A minibinder for a Stentor coeruleus protein, swap by swap

The target was the distal membrane arm assembly complex 2-like protein of Stentor coeruleus, possibly a single domain of it.

Target sequence: MGAGCCMKMESKKPVMIVKAKEEKERAFADFQLYYKTNKGFMHQKIKPIFKQICKTGKYDSDIINLNFVNFQKARAEFLLQLIPYFHNIKILKLWKSSLGSEGIKTIAYDLGSLESLEVLSLEDNSLGPDGSMHLAGALEKLKKLRELWLHINDIGMIGAACIADALGGLKDLERLGLDENQMENKGALKIVTCVKELKNLKMLGLGYNMITEDACLNIVSMLGMLPLEKLILSGNAINEDSHSSMITLLPRTLIIF

The binder was a 63-residue minibinder that faced the target with two helices and the loop between them.

Starting binder sequence: KKKERIIRKLRRQLFYLEENPVDDLEELKEYMEVVAEEAKKQGIDSDEVLEEFEKMLEEFLEK

A model of the two together, with the target as the first chain:
């Protein structure tokens, strides 16, 4: 005799799950049409990524390297189309990619959805204060971030405050590069105030930020509880007479003057 | 002044190379081309910039 179990199997998926699947299928069809329509305008680094996704519906690498691709103006749309397919990547490199404040604004919301991301490289993209504010909104969501490279972005004092607020929740952060961003004393002190509790932080780059000697002494004093391996202060207004005092305050940290 | 900023960008890249190990020789070559083109647009002798970078690179590789 059978098991006596009632085989009233409900194969109904919740309405949310069915609608989500239909939305993914329509988005993929739109993506394929977008590629077919626009492939003639795509950079040689971009086109193979689109091709792979069109074929398989996914991108199989942990790393996206788009350094030196020009994403100025409308070209940032190519990147916007790709980001939803980057959900498993760990490394995104966009060094000197001409994003500007408008480019980062275009992608920031989707950039924040990359929850697996461990390394974000955005050096030399002319983000400005406004671009930094949009980036900060994305950074708040990137909880697995270990490395953030933001050298040469014209972040400014106000942009530094926005970035700093987002950094306080990034508990896995190990390396932070903020050289040459015109942050000044207030911007740099705000950054340090928010990162001094990040117990995994190993490298902090603050070179060429128009920071005065007194502010650098405060920064060094505030970082004394971190296991910081390297602090870059080069290109700021530090008198050589102060070097030994700063070394004494951070005796296990290599300070670059 | 414009040349000094370009040279500083190159020096920074070499200094931070140990911290960003995913950069490789092809990427460094591509960066050199990008910087040389930037120098040309600014009216700077790109050969001078590349010579300075090669000297910095030789010093870096000696270690």

The site spanned the target's strands and neighbouring loops. The strands presented W149, M203 and I232 alongside the basic K93, R175 and K230. The loops added F68, W95, H151, I152 and Y208, the basic K45 and K96, and the acidic D124, D179 and E180. All structures and outcomes here were computed, and none was measured. Each mutant was built from the working design, the best so far, and compared with it.

The first mutant swapped Y to V at position 16, in helix 1, and E to M at position 27, in helix 2. Its predicted interaction with the target suffered greatly. Binder Y16 had lain against target W149, H151, M203 and I232 and hydrogen-bonded to D179, while binder E27 had a hydrogen bond to target N67 and a salt bridge to K93. Valine lacks tyrosine's reach and hydroxyl, and methionine has no charge. The mutant could not be placed reliably on the target, and either swap could have been responsible.

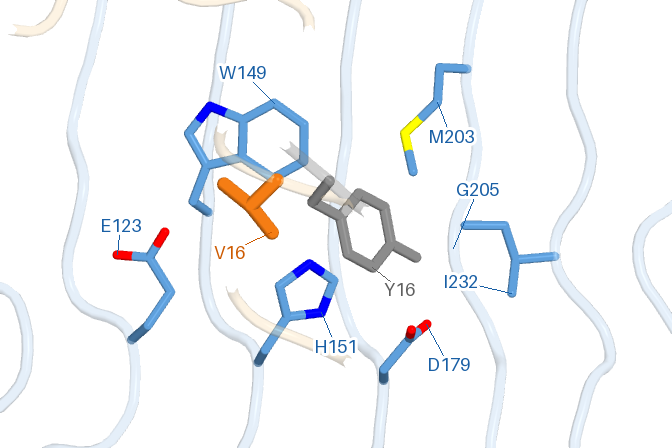
The Y16V swap near target W149, H151, D179, M203 and I232, with the old side chain gray, the new one orange and target residues blue. Here and below, any dashes link polar atoms that lie close in one sampled model; some don't hold up in repeat predictions, and the text doesn't count them.

The next mutant swapped Q to S at position 13, in helix 1, and E to D at position 27. With these in place, the binder was predicted to bind better. Serine rested on target W95, as glutamine had. Aspartate kept the links to target N67 and K93 and added a hydrogen bond to N65. The shorter acid may have fitted this polar patch more neatly, though its effect could not be separated from the serine's. Both swaps entered the working design.

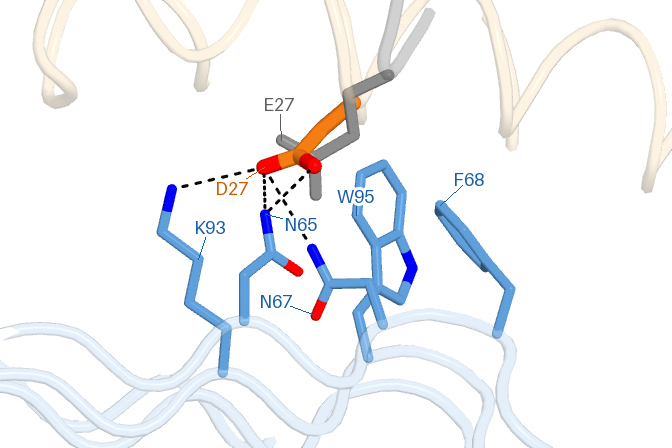
The E27D swap among target N65, N67, F68, K93 and W95.

Then came R to K at position 12, in helix 1, with E to K at position 38, in helix 2. Predicted binding fell steeply, and no dependable bound arrangement emerged. Binder R12 had leaned on target H151 and I152 and formed salt bridges with D179 and E180, while binder E38 had paired with target K96. Lysine kept the charge at 12 but reversed it at 38, where repulsion from K96 was a plausible, unproven cause.

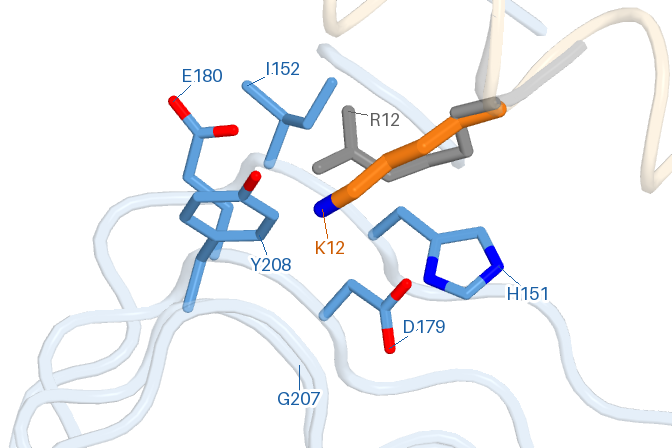
The R12K swap, with the mutant laid onto the earlier design's pose, near target H151, I152, D179 and E180.

Another mutant swapped R to Y at position 8 and Y to S at position 16, both in helix 1. It was expected to bind much less tightly than the working design. Binder R8 had formed a salt bridge with target E180 and touched Y208. Tyrosine kept the Y208 contact and hydrogen-bonded to D179, but could not supply the charge. Serine at 16 made no lasting contact, and binder R12 lost its bridge to E180. Removing the ring at 16 probably hurt, though the swaps were not separated.

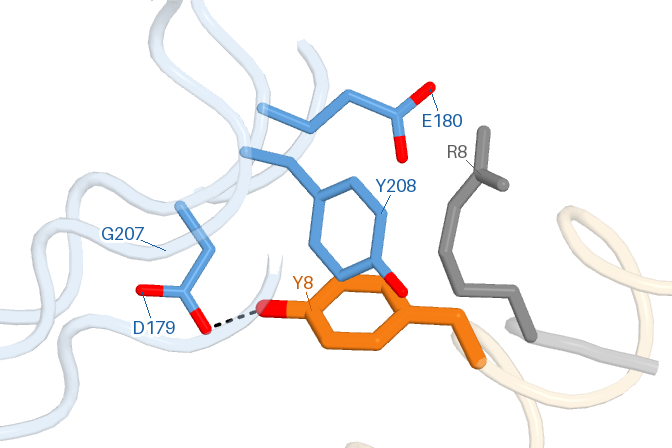
The R8Y swap beside target D179, E180 and Y208.

For K to I at position 9, in helix 1, with Y to R at position 31, in helix 2, the computed verdict was a severe worsening. Binder K9 had bridged to target D124 and touched I152, despite lying near the like charge of K96. Binder Y31 had rested on the rings of target F68 and W95. The swaps removed a charge partner and put a positive charge against an aromatic patch. With no trustworthy model of the complex, neither could be singled out.

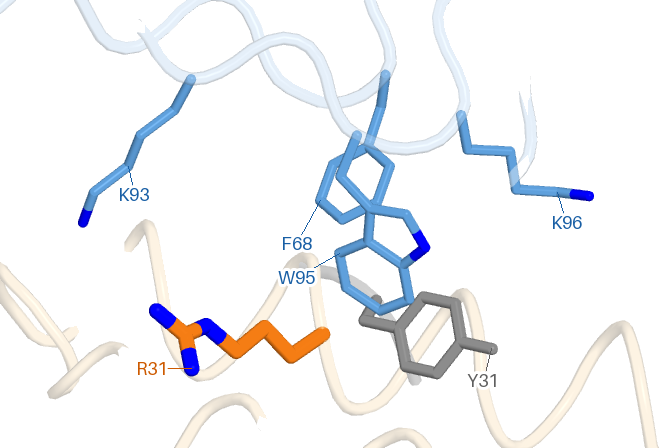
The Y31R swap near target F68, K93, W95 and K96.

E to L at position 38 was tried by itself, and the modelled interaction suffered badly. Leucine could not replace glutamate's salt bridge to target K96, and the binder no longer settled convincingly on the target. That charge pair may have anchored this part of helix 2. The result also meant that the earlier lysine at 12 need not have been harmful, since losing E38 was damaging enough.

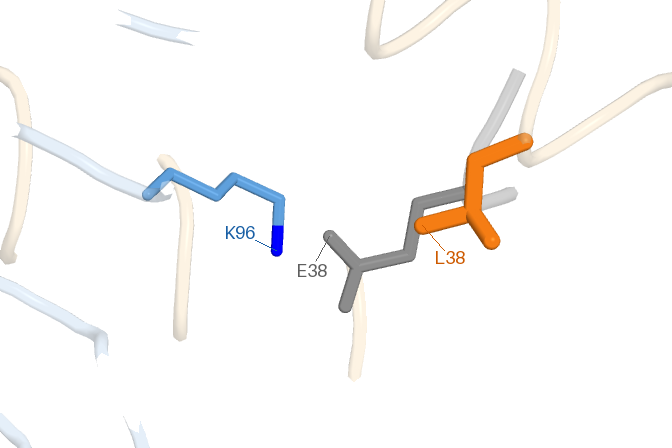
The E38L swap next to target K96.

With R to W at position 12 and F to I at position 15, both in helix 1, the binder was predicted to bind about as well as before. Tryptophan gave up arginine's salt bridges but hydrogen-bonded to target E180 and spread over H151, I152, D179, G207, Y208 and I232. Binder F15 had covered target K230, I232 and I256, whereas isoleucine only grazed I232. A gain at 12 may have offset a loss at 15, or both may have mattered little. Neither swap was kept.

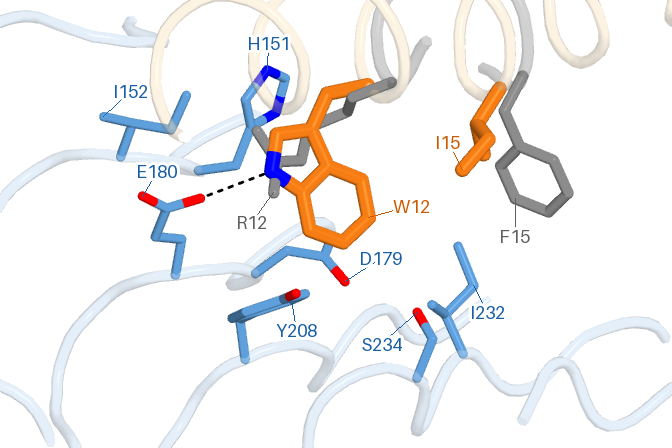
The R12W and F15I swaps near target H151, I152, D179, E180, Y208 and I232.

Swapping K to Y at position 9 sent predicted binding sharply down. Tyrosine still touched target I152 but lost the salt bridge to D124. Removing the positive charge near target K96 brought no net benefit, which suggested that pairing with D124, or having a slender, flexible side chain here, mattered more.

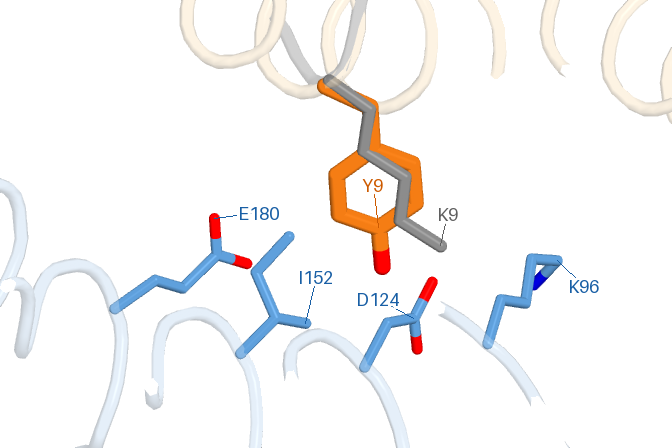
The K9Y swap among target K96, D124, I152 and E180.

The mutant with R to E at position 8 was expected to bind less tightly. Glutamate held neither target E180 nor Y208, as might be expected of an acid facing an acid. The rest of helix 1 also adjusted: binder K9 lost target D124 and I152, and binder R12 traded H151 for Y208. New contacts from binder Y16 to target I152 and from binder L17 to target W95 apparently did not compensate.

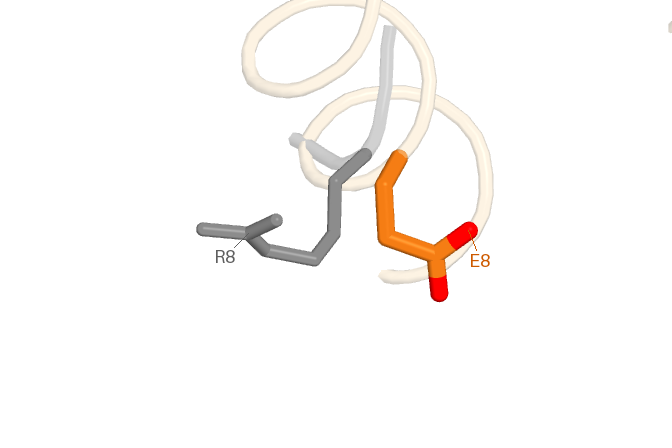
The R8E swap, with the old binder laid onto the new pose and no target residue close enough to be drawn.

For E to M at position 19, in helix 1, with E to K at position 30, in helix 2, the verdict was weaker predicted binding. The new side chains still touched target W149 and F68, respectively. However, position 19 lost its salt bridges to target R175 and K230, and position 30 its bridge to K45. Binder D27 also let go of target K93. Together, these losses suggested that nonpolar contact could not replace charge pairing with these basic residues.

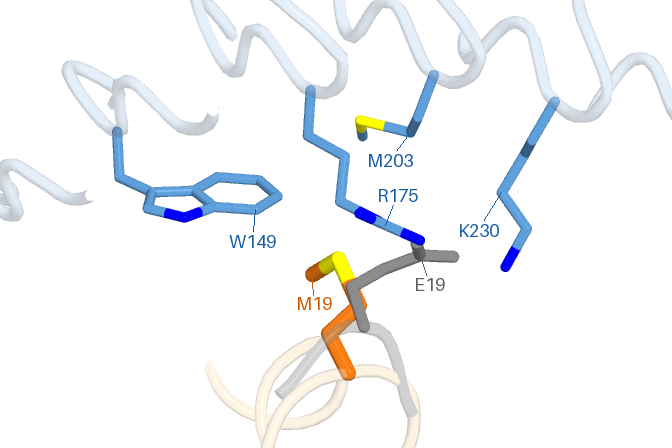
The E19M swap near target W149, R175, M203 and K230.

With Y to W at position 16, the computed interaction suffered. Tryptophan touched target E123, H151 and I152 and hydrogen-bonded to H151, abandoning tyrosine's contacts with W149, M203, I232 and D179. Binder R12 also lost its bridge to D179. Since both smaller replacements had also appeared in poorer mutants, this spot seemed to suit tyrosine's particular shape and hydroxyl.

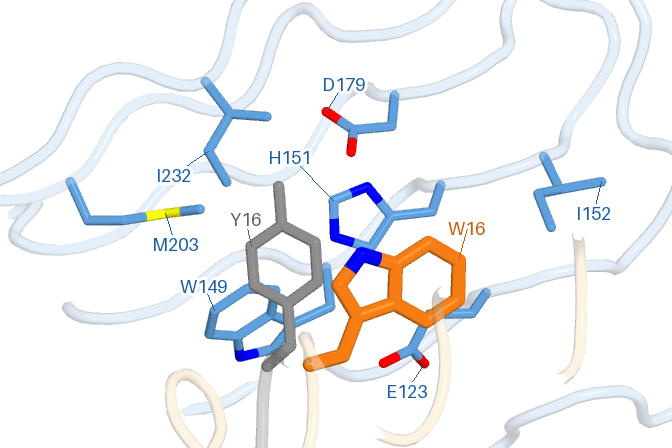
The Y16W swap among target E123, W149, H151, I152, D179, M203 and I232.

With R to D at position 5, early in helix 1, the binder was predicted to bind worse. Arginine had only brushed target E180 in the working design, and aspartate made no persistent contact. Binder R8 lost target Y208, while binder N20 gained hydrogen bonds to target E123 and W149. These shifts did not clearly explain the decline, though longer-range repulsion from the target's acids was possible.

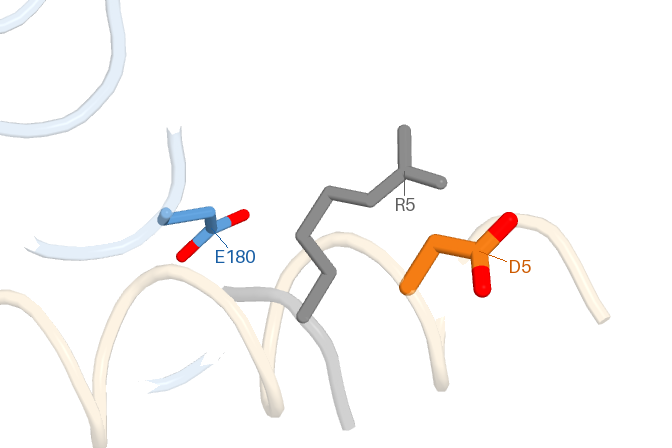
The R5D swap near target E180.

Swapping E to D at position 30 brought predicted binding down. Aspartate stayed against target F68 but lost the salt bridge to K45, presumably because it was one carbon shorter. The same shortening had been part of an improvement at position 27, so the best length for an acid appeared to depend on where its partner lay.

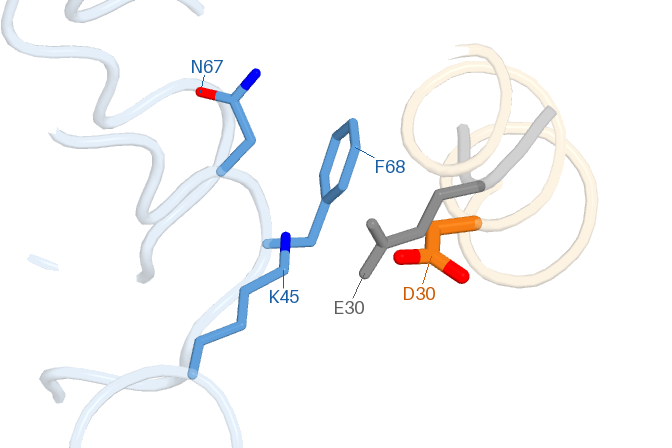
The E30D swap near target K45, N67 and F68.

The mutant with R to I at position 12 was expected to bind more tightly. Isoleucine gave up the salt bridges to target D179 and E180 but nestled against both residues, along with H151, I152 and Y208. Binder R5 gained a bridge to target D154, and binder R8 and K9 gained packing against target E180 and D124, respectively, although binder D27 lost target N65. A compact hydrophobic side chain may have seated helix 1 better while its basic neighbours satisfied the acids. This swap joined the working design.

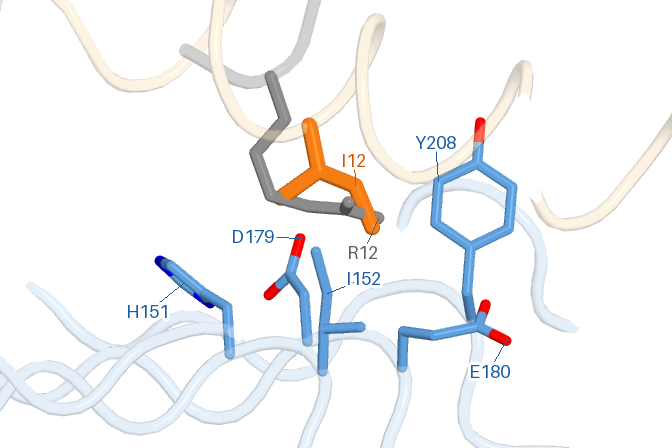
The R12I swap among target H151, I152, D179, E180 and Y208.

For L to V at position 10, in helix 1, with P to T at position 21, in the loop, the computed verdict was little change. Neither residue at 10 kept in touch with the target. Threonine retained proline's contact with target E147 and added a hydrogen bond to it, and binder D27 regained target N65. Meanwhile, binder K9 and Y31 each lost an interaction with target D124, so the changes may have cancelled. Neither swap was kept.

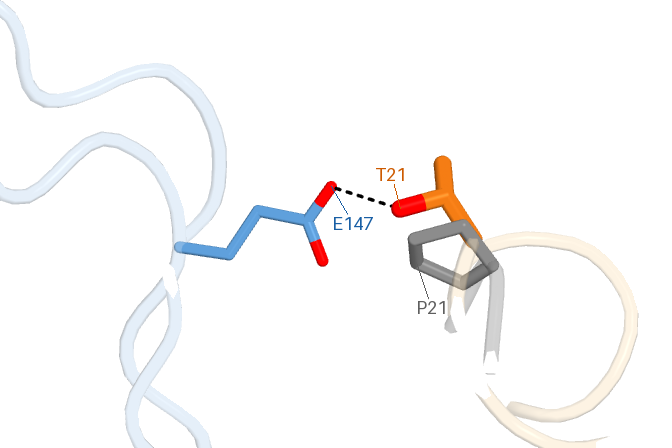
The P21T swap beside target E147.

The best design overall therefore carried R to I at position 12, Q to S at position 13 and E to D at position 27. Its interface was modelled with confidence, and its predicted binding was much stronger than the starting binder's.

Final binder sequence: KKKERIIRKLRISLFYLEENPVDDLEDLKEYMEVVAEEAKKQGIDSDEVLEEFEKMLEEFLEK

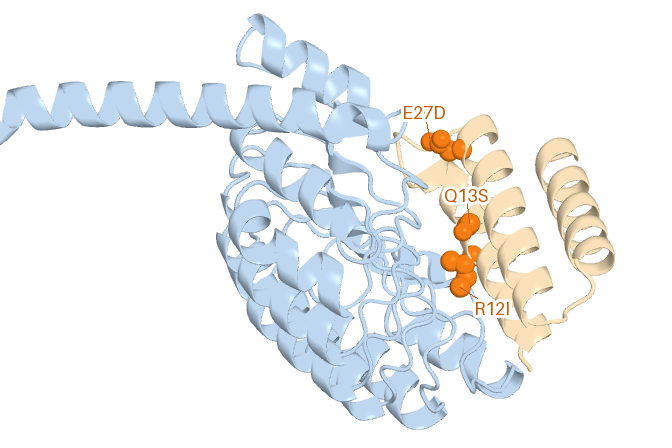
The whole final complex, with the target pale blue, the binder pale orange and the side chains that differ from the start shown as orange spheres.

On binder helix 1, the predictions favored tyrosine at 16, lying on target W149, H151, M203 and I232 and bonding to D179, and isoleucine at 12, against H151, I152 and Y208. They also favored basic residues at 5, 8 and 9, facing target D154, E180 and D124. On helix 2, they favored glutamate at 38 for target K96 and glutamate over aspartate at 30, although the bridge to K45 was absent from the final model.

Support was less direct for binder S13 on target W95, D27 at N67 and K93, E19 at R175 and K230, and Y31 on F68 and W95, because these were only changed in pairs. The predictions argued against resizing Y16, putting acids at 5 or 8, replacing K9 with tyrosine, and taking the negative charge away from position 38.